The target was a bacterial hemerythrin-like domain-containing protein.

Target sequence: MGKIIWSSAYSVQSAFIDHQHQILVGIVNDFNQAIARGEGMKTAYSILNRLIQYAEQHFRDEEKLMEIARYPAEQLQAHIREHEKLTEDIFRHGENWHSYGKEALPEIGRFLKEWLLDHILTSDMKYSKYVANVDDAFLSVR

Starting nanobody, numbered sequentially along the chain: QVQLVESGGGLVQPGRSLRLSCAASGYEVRNFWNAWYRQAPGKQRELVASIIGQRLTRYADSVKGRFTISRDNGKNTVYLQMNSLKPEDTAVYYCNVVFLGYWGQGTQVTVSS

Structure prediction before any mutation:
């Protein structure tokens, strides 16, 4: 499992959101590096919990920005549902840890990498032109 | 040493409410995934509710809108509020720390006329 290397191709034209995406990339990379180094289940759990906590804040910030930028309501709801599905899928992978132990970790790491890249490059790119005109200062004040 | 102690079960009539508690020691509930499972006689153990992160919750379809999982980080306790109880909710309820495999002894909930 190779590291995700941040590229300008991942930019959604919001420095605020791009920074958050870079942090998420870093946490996913930490998870996969821990697996590659053979670190145990407790370390993997700690990193995964860190990812979920950060993703929760990131999704709320992203969804708020899209709303402020007047992203179409139906498309915003579809995007929100995509965020909700990620958390459900991560929990389902966690349920399998009792059955599969350490052998489940590479699949989870692959899932996280693929989901994050696909989400940024497809779903998040759809809002980029809307958010490019939003003043990031409004997000900081709130 | 991790310990989980469930309480709050009992015999109740349909339509009534119960609040289950899971008192945890040896870890901080805010730092882990917390879940309630139940097992009815002759059935497989099933997930009822879970809470991860700060406020991400998930519920089995059969309990959505009736049950609420929560936690009190100051008391290091996870709760399951069970409203509008039905006979099919009869089961032993277990709290669990997902990934770490720690289970309580369970608390019996019986919903019967």
């Amino acid at each position: 499992m190779g590291k995700i290397i941040w590229s300008s191709a991942y930019s959604v034209q919001s420095a605020f959101i791009d920074h958050q995406h870079q942090i998420l990339v870093g946490i996913v990379n930490d998870f996969n590096q821990a697996i590659a180094r053979g670190e145990g289940m407790k370390t993997a759990y700690s990193i995964l919990n860190r990812l979920i906590q950060y993703a929760e804040q990131h999704f709320r910030d992203e969804e708020k920005l899209m709303e402020i930028a007047r992203y179409p309501a139906e498309q915003l709801q579809a995007h929100i549902r995509e965020h909700e599905k990620l958390t459900e899928d991560i929990f389902r992978h966690g349920e399998n840890w009792h059955s599969y132990g350490k052998e489940a970790l590479p699949e989870i790491g692959r899932f996280l990498k693929e989901w994050l890249l696909d989400h940024i490059l497809t779903s998040d790119m759809k809002y980029s032109k809307y958010v490019a005109n939003v003043d990031d200062a409004f997000l900081s004040v709130r | 040493q991790v310990q989980l102690v469930e309480s709050g079960g009992g015999l109740v009539q349909p339509g009534r409410s119960l609040r289950l508690s899971c008192a945890a020691s040896g870890y901080e509930v805010r730092n882990f995934w917390n879940a309630w499972y139940r097992q009815a006689p002759g059935k497989q153990r099933e997930l009822v509710a879970s809470i991860i992160g700060q406020r991400l919750t998930r519920y089995a379809d059969s309990v959505k809108g009736r049950f609420t999982i929560s936690r009190d980080n100051g008391k290091n306790t996870v709760y399951l509020q069970m409203n509008s109880l039905k006979p099919e909710d009869t089961a032993v309820y277990y709290c669990n720390v997902v990934f770490l495999g720690y289970w309580g002894q369970g608390t019996q909930v019986t919903v019967s006329s």

All structures and binding outcomes here were predicted by computation, and none was measured in an assay.

In trial 1, with F32→N + Q54→N, the predicted complex stayed about as strong as before. Neither the starting binder nor this CDR1 and CDR2 variant could be placed reliably on the target, so there were no contacts to compare. The starting design remained the parent.

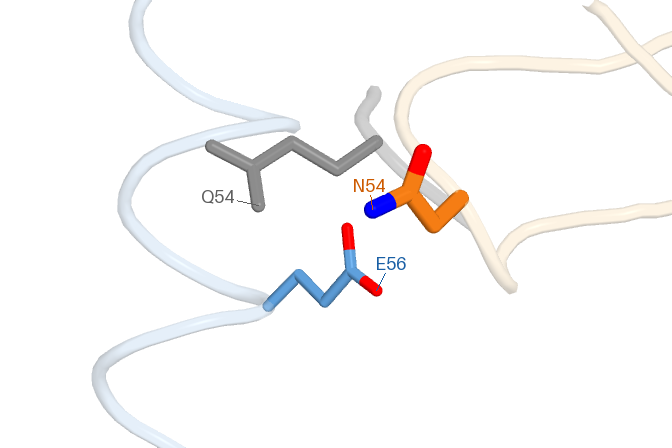
Q54→N near target E56, with the old side chain gray, the new one orange and the target residue blue. Each close-up shows one of several predicted models, with close polar atoms joined by dashes; the text counts only contacts that most of the models share.

In trial 2, our model estimated that R58→H + G101→P boosted binding. The binder now had a well-defined pose, in which H58 of CDR2 hydrogen-bonded to and rested against target E88. P101 made no lasting contact, though proline may have stiffened CDR3. Their effects could not be separated, and both were carried forward.

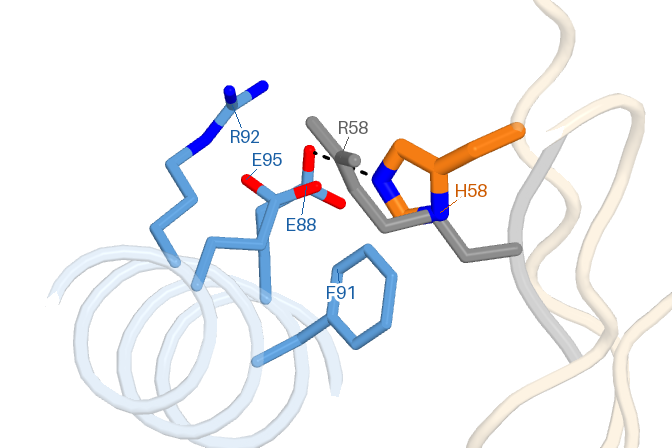
R58→H with target E88, F91, R92 and E95.

Relative to the parent, F32→Q + F99→S in trial 3 made the predicted interaction far weaker. F32 had touched target Q53, while F99 in CDR3 had nestled among target Y45, L48, I52 and G94. With both rings replaced by polar groups, no reliable pose remained, plausibly for lack of hydrophobic packing.

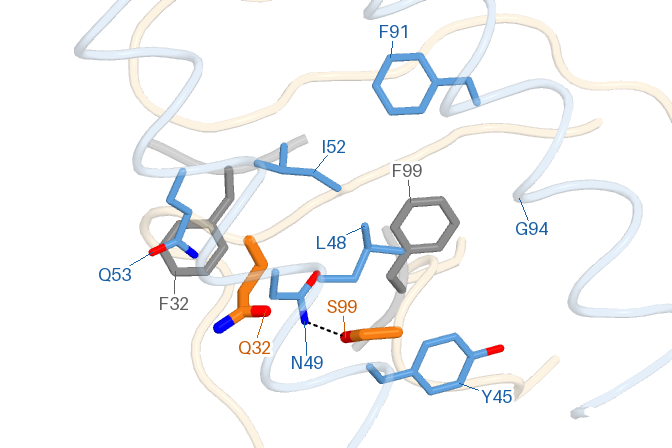
F99→S and F32→Q with target Y45, L48, I52, Q53 and G94.

Trial 4 tested I52→S + L100→H against the target: a loss in predicted affinity. Binder position 52 in CDR2 traded packing against target T87 and F91 for a hydrogen bond to E56, and position 100 in CDR3 moved from target N49 to Y45. Binder W33 and L56 also lost packing, which may have outweighed the new contacts.

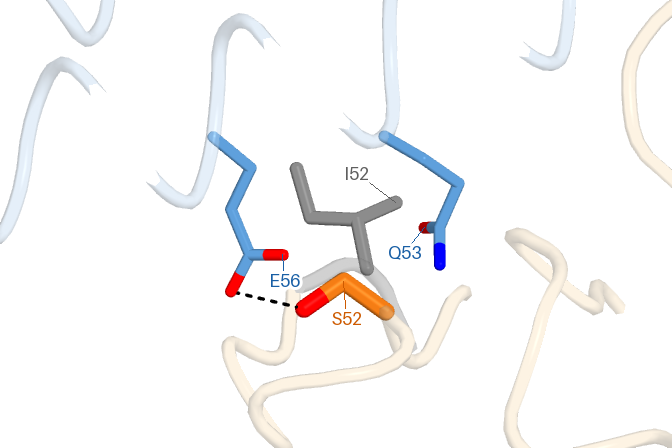
I52→S near target Q53 and E56, with the old binder laid onto the new pose.

Owing to I52→P + G53→S, the modelled complex weakened in trial 5, and its pose became uncertain. In the parent, binder I52 lay against target T87 and F91, and the G53 backbone hydrogen-bonded to target E56. Adding proline and removing glycine both restrict a backbone, so CDR2 may have lost the shape those contacts required.

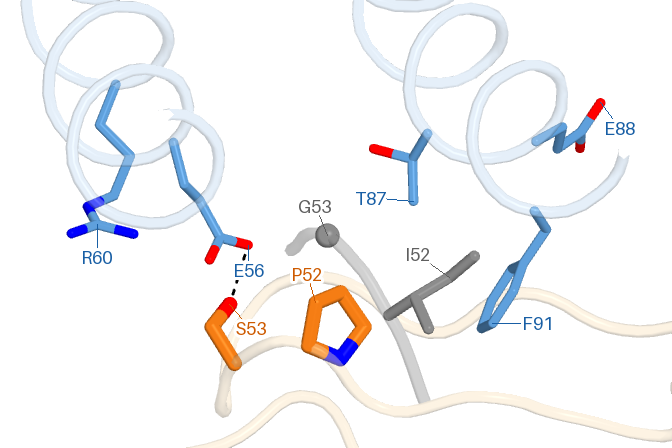
I52→P and G53→S with target E56, R60, T87 and F91.

For trial 6, our model estimated that W33→H + I52→L diminished binding. W33 in CDR1 had spanned target I52, T87, I90 and F91 while hydrogen-bonding to E56. The variant could not be placed with confidence. Histidine was perhaps too small and polar for that patch, although the leucine may have contributed.

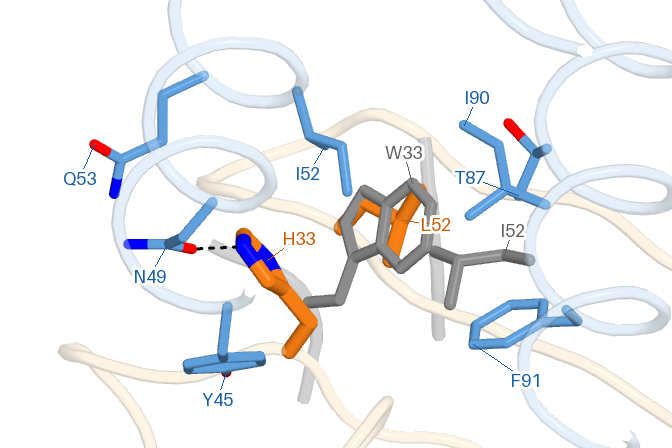
W33→H and I52→L with target I52, T87, I90 and F91.

Compared with the parent, G53→D + F99→I in trial 7 made the computed interaction far weaker, leaving no dependable pose. Aspartate put a negative charge where the binder's backbone had met target E56, and isoleucine replaced the ring lying against target Y45 and L48. Repulsion, poorer packing or both could have been responsible.

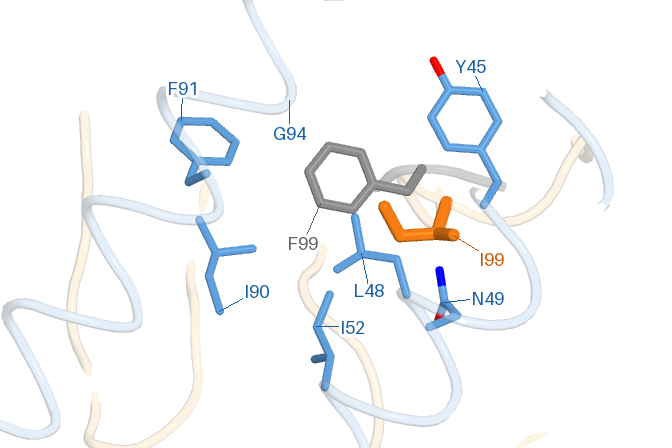
F99→I with target Y45, L48, I52 and G94, the variant laid onto the earlier pose.

Trial 8 assessed V98→F: a gain in predicted affinity. This CDR3 valine had reached only target F91, whereas phenylalanine touched both F91 and W97 and made a backbone hydrogen bond to target N49. The larger ring probably suited those aromatic neighbours. Binder R30 also gained contact with target R60, despite their like charges, and the variant became the parent.

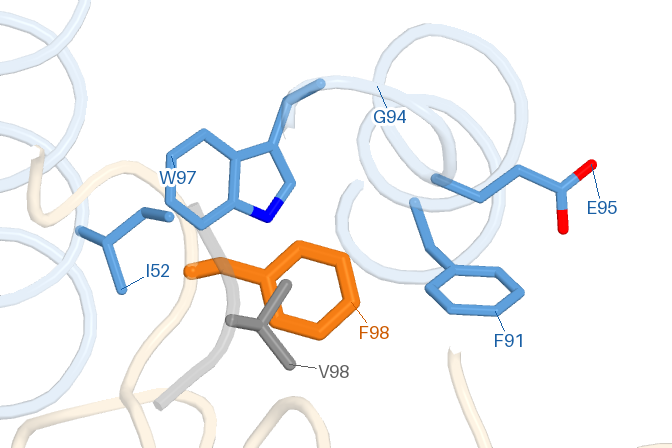
V98→F with target I52, F91, G94 and W97.

Owing to E28→D, the predicted complex weakened greatly in trial 9. Neither acidic side chain had a stable contact with the target, so direct contacts did not explain the result. The effect may have been indirect, since binder F98 lost its backbone bond to target N49 and binder L56 left target E88.

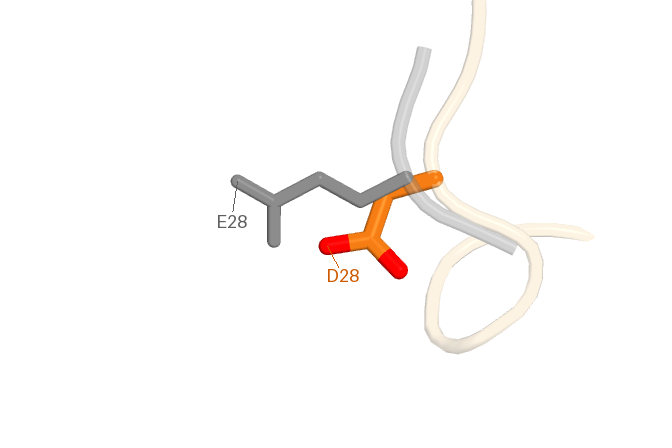
E28→D, with no target residue close enough to be drawn.

In trial 10, our model estimated that F32→Y sharply diminished binding. With its added hydroxyl, the ring still touched target N49 but no longer Q53. Binder N31 also lost its packing against Q53, and binder R30 lost its hydrogen bond and packing with target R60, suggesting a disturbance along CDR1.

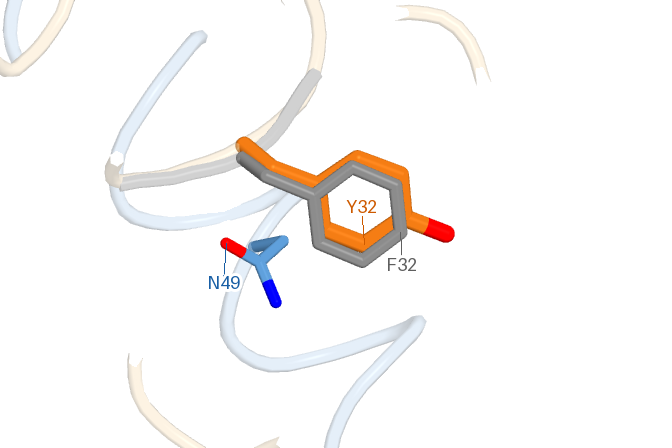
F32→Y beside target N49, with the old binder laid onto the new pose.

Against the same parent, F32→Y + L100→G in trial 11 made the predicted interaction stronger. L100 had only grazed target N49 and W97, and glycine just brushed Y45. Its CDR3 neighbours gained more: F98 met target G94, the F99 backbone bonded to target N49, and P101 settled against target Y45.

Since F32→Y alone had scored far worse, L100→G made the difference in this background, perhaps by letting the loop sit closer. Both substitutions entered the parent.

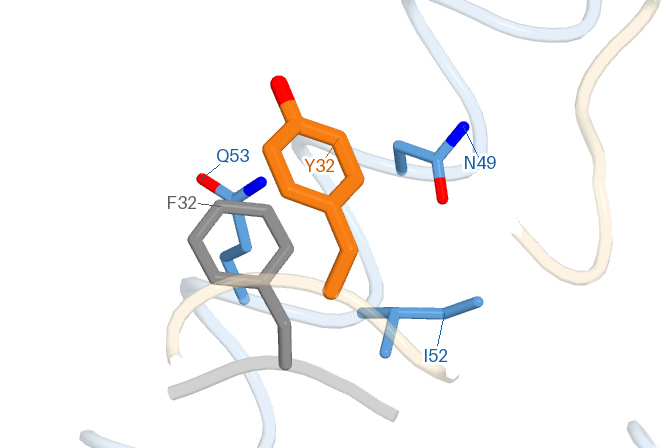
F32→Y with target N49, I52 and Q53.

Trial 12 tested L56→H + H58→D: a large loss in predicted affinity. In CDR2, position 56 left target T87 to hydrogen-bond with E56, while binder W33 lost its own bond to E56 and its contact with target F91. Binder D58 lay against target E88, where like charges may have repelled. A new salt bridge from binder D61 to target R92 did not compensate.

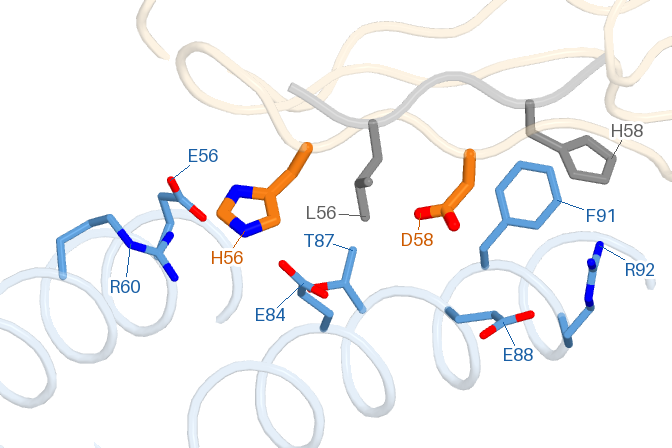
H58→D and L56→H with target E56, T87, E88 and F91.

With N31→Q + F99→W in trial 13, the modelled complex weakened markedly. Position 31 in CDR1 kept its backbone bond to target Q53. The tryptophan newly reached target H93 and I108, but gave up target I52 and the backbone bond to N49. Its bulk may have spoiled the fit, though it was not tested alone.

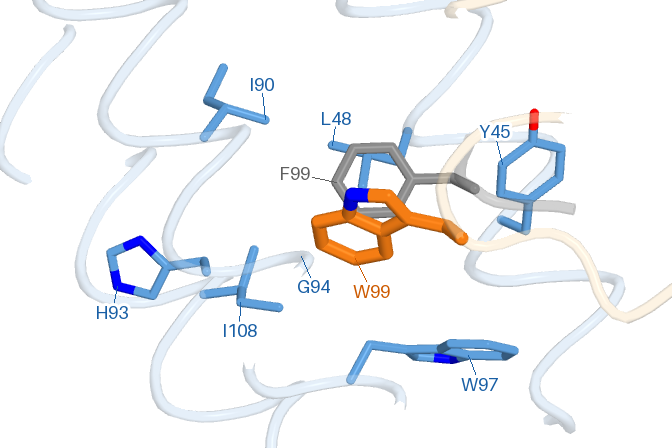
F99→W with target Y45, L48, H93, W97 and I108.

Our model estimated that I52→Y + F99→L, in trial 14, greatly diminished binding. Of the broad patch that F99 had covered, leucine retained only target W97. The tyrosine lay against target I52, Q53 and E56 instead of T87 and F91. The binder shifted and its W33 lost the bond to target E56, so either substitution could have unsettled the interface.

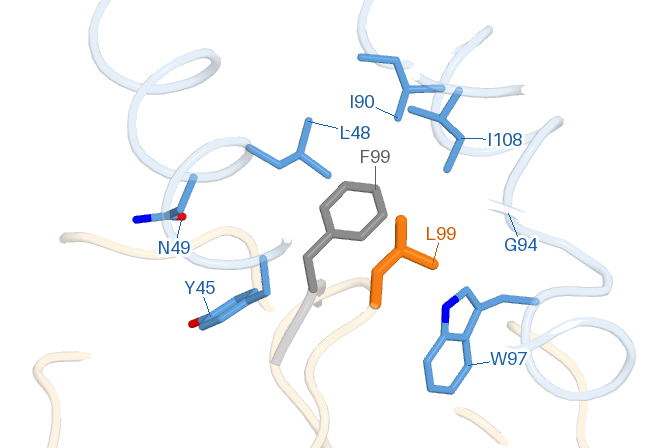
F99→L with target Y45, L48, I90, G94 and W97.

Relative to the parent, W33→S + Q54→Y in trial 15 made the expected interaction far weaker. Serine only skimmed target N49 and I52, and the binder changed position. Y54 engaged target E56 and R60 more fully than glutamine had, but apparently could not replace the tryptophan's broad hydrophobic contact.

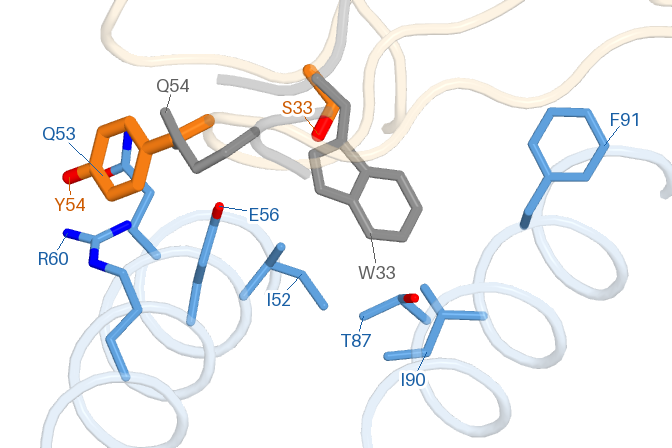
W33→S and Q54→Y with target I52, E56, R60, I90 and F91.

Trial 16 assessed Y32→H: a loss in computed affinity. Histidine left target N49 to hydrogen-bond with Q53, and binder R30 and N31 bonded to target R60. Meanwhile, binder F99 lost target N49 and I90, and P101 lost target Y45. The polar gains in CDR1 seemed to come at the expense of CDR3.

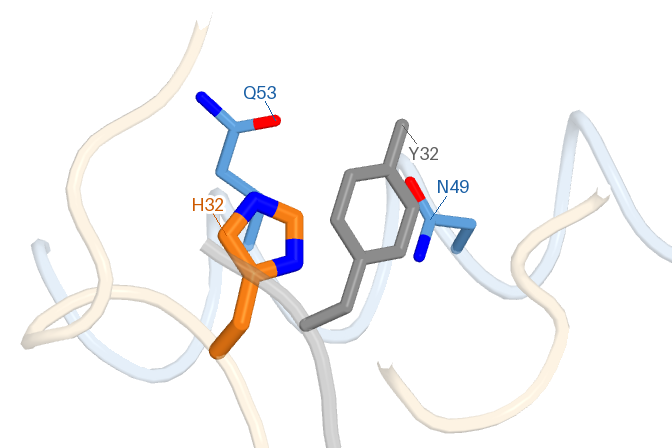
Y32→H with target N49 and Q53.

Owing to L56→T + F99→S, the predicted complex weakened greatly in trial 17. Threonine hydrogen-bonded to target E56, but serine kept only target Y45 from the phenylalanine's many partners. The pose changed, and binder W33 and F98 both lost contacts, consistent with the removal of a hydrophobic anchor.

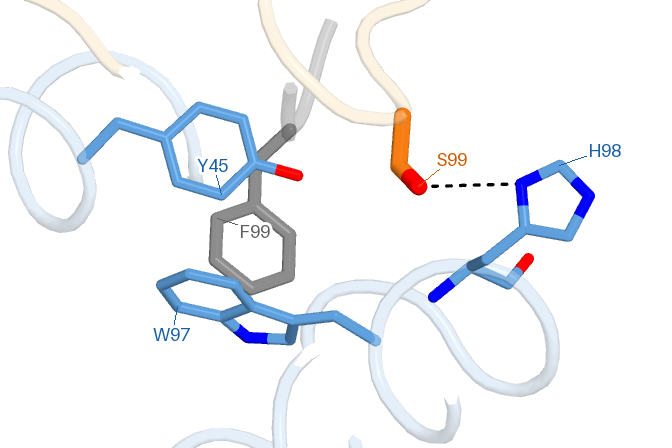
F99→S with target Y45, W97 and H98, the old binder laid onto the new pose.

In trial 18, our model estimated that I52→T + R55→G boosted binding. Threonine kept contact with target T87 and added a hydrogen bond to E56, while glycine gave up a CDR2 salt bridge to target E84. The binder shifted, bringing its L47 against target G94 and its S50 against target F91. Its W33 lost target E56 and F91 but gained a backbone bond to N49.

Threonine's methyl group may have preserved packing that serine lacked in trial 4, but neither was tested alone. Both substitutions were kept.

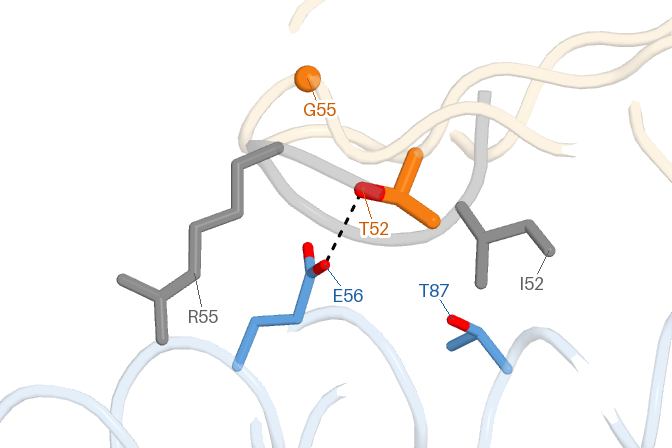
I52→T and R55→G with target E56 and T87, the old binder laid onto the new pose.

The best design carried F32→Y + I52→T + R55→G + R58→H + V98→F + L100→G + G101→P. It had a confidently modelled interface and was predicted to bind far better than the starting nanobody.

Final sequence: QVQLVESGGGLVQPGRSLRLSCAASGYEVRNYWNAWYRQAPGKQRELVASITGQGLTHYADSVKGRFTISRDNGKNTVYLQMNSLKPEDTAVYYCNVFFGPYWGQGTQVTVSS

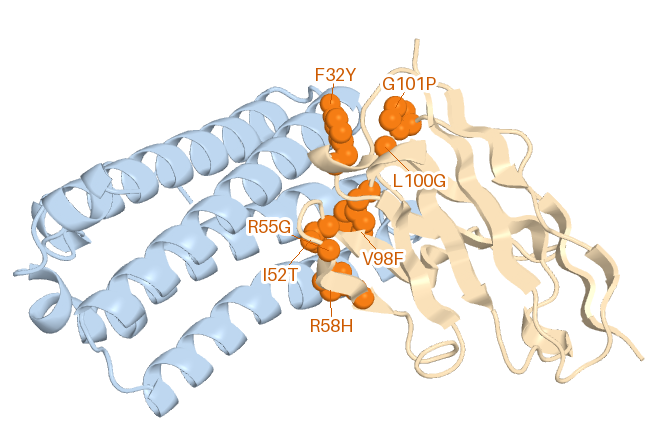
The whole final complex, with the target pale blue, the binder pale orange and side chains that differ from the start as orange spheres.

Overall, the predictions favored an aromatic core against the target's helices. Binder W33 covered target I52, T87 and I90, binder F98 met target L48, I90 and F91, and binder F99 lay on target G94 and W97. At the acidic edge they favored hydrogen-bonding residues without negative charge, with binder T52 and Q54 at target E56, and binder H58 at target T87 and E88. Binder V97, P101 and Y102 gathered around target Y45, while binder Y32, against target N49, was favored only together with G100.

The predictions argued against replacing binder W33 or F99 and against adding aspartate near target E56 or E88, although that evidence came from paired substitutions. E28→D and Y32→H were each disfavored alone. New hydrogen bonds tended to accompany predicted gains only when the aromatic core stayed largely engaged.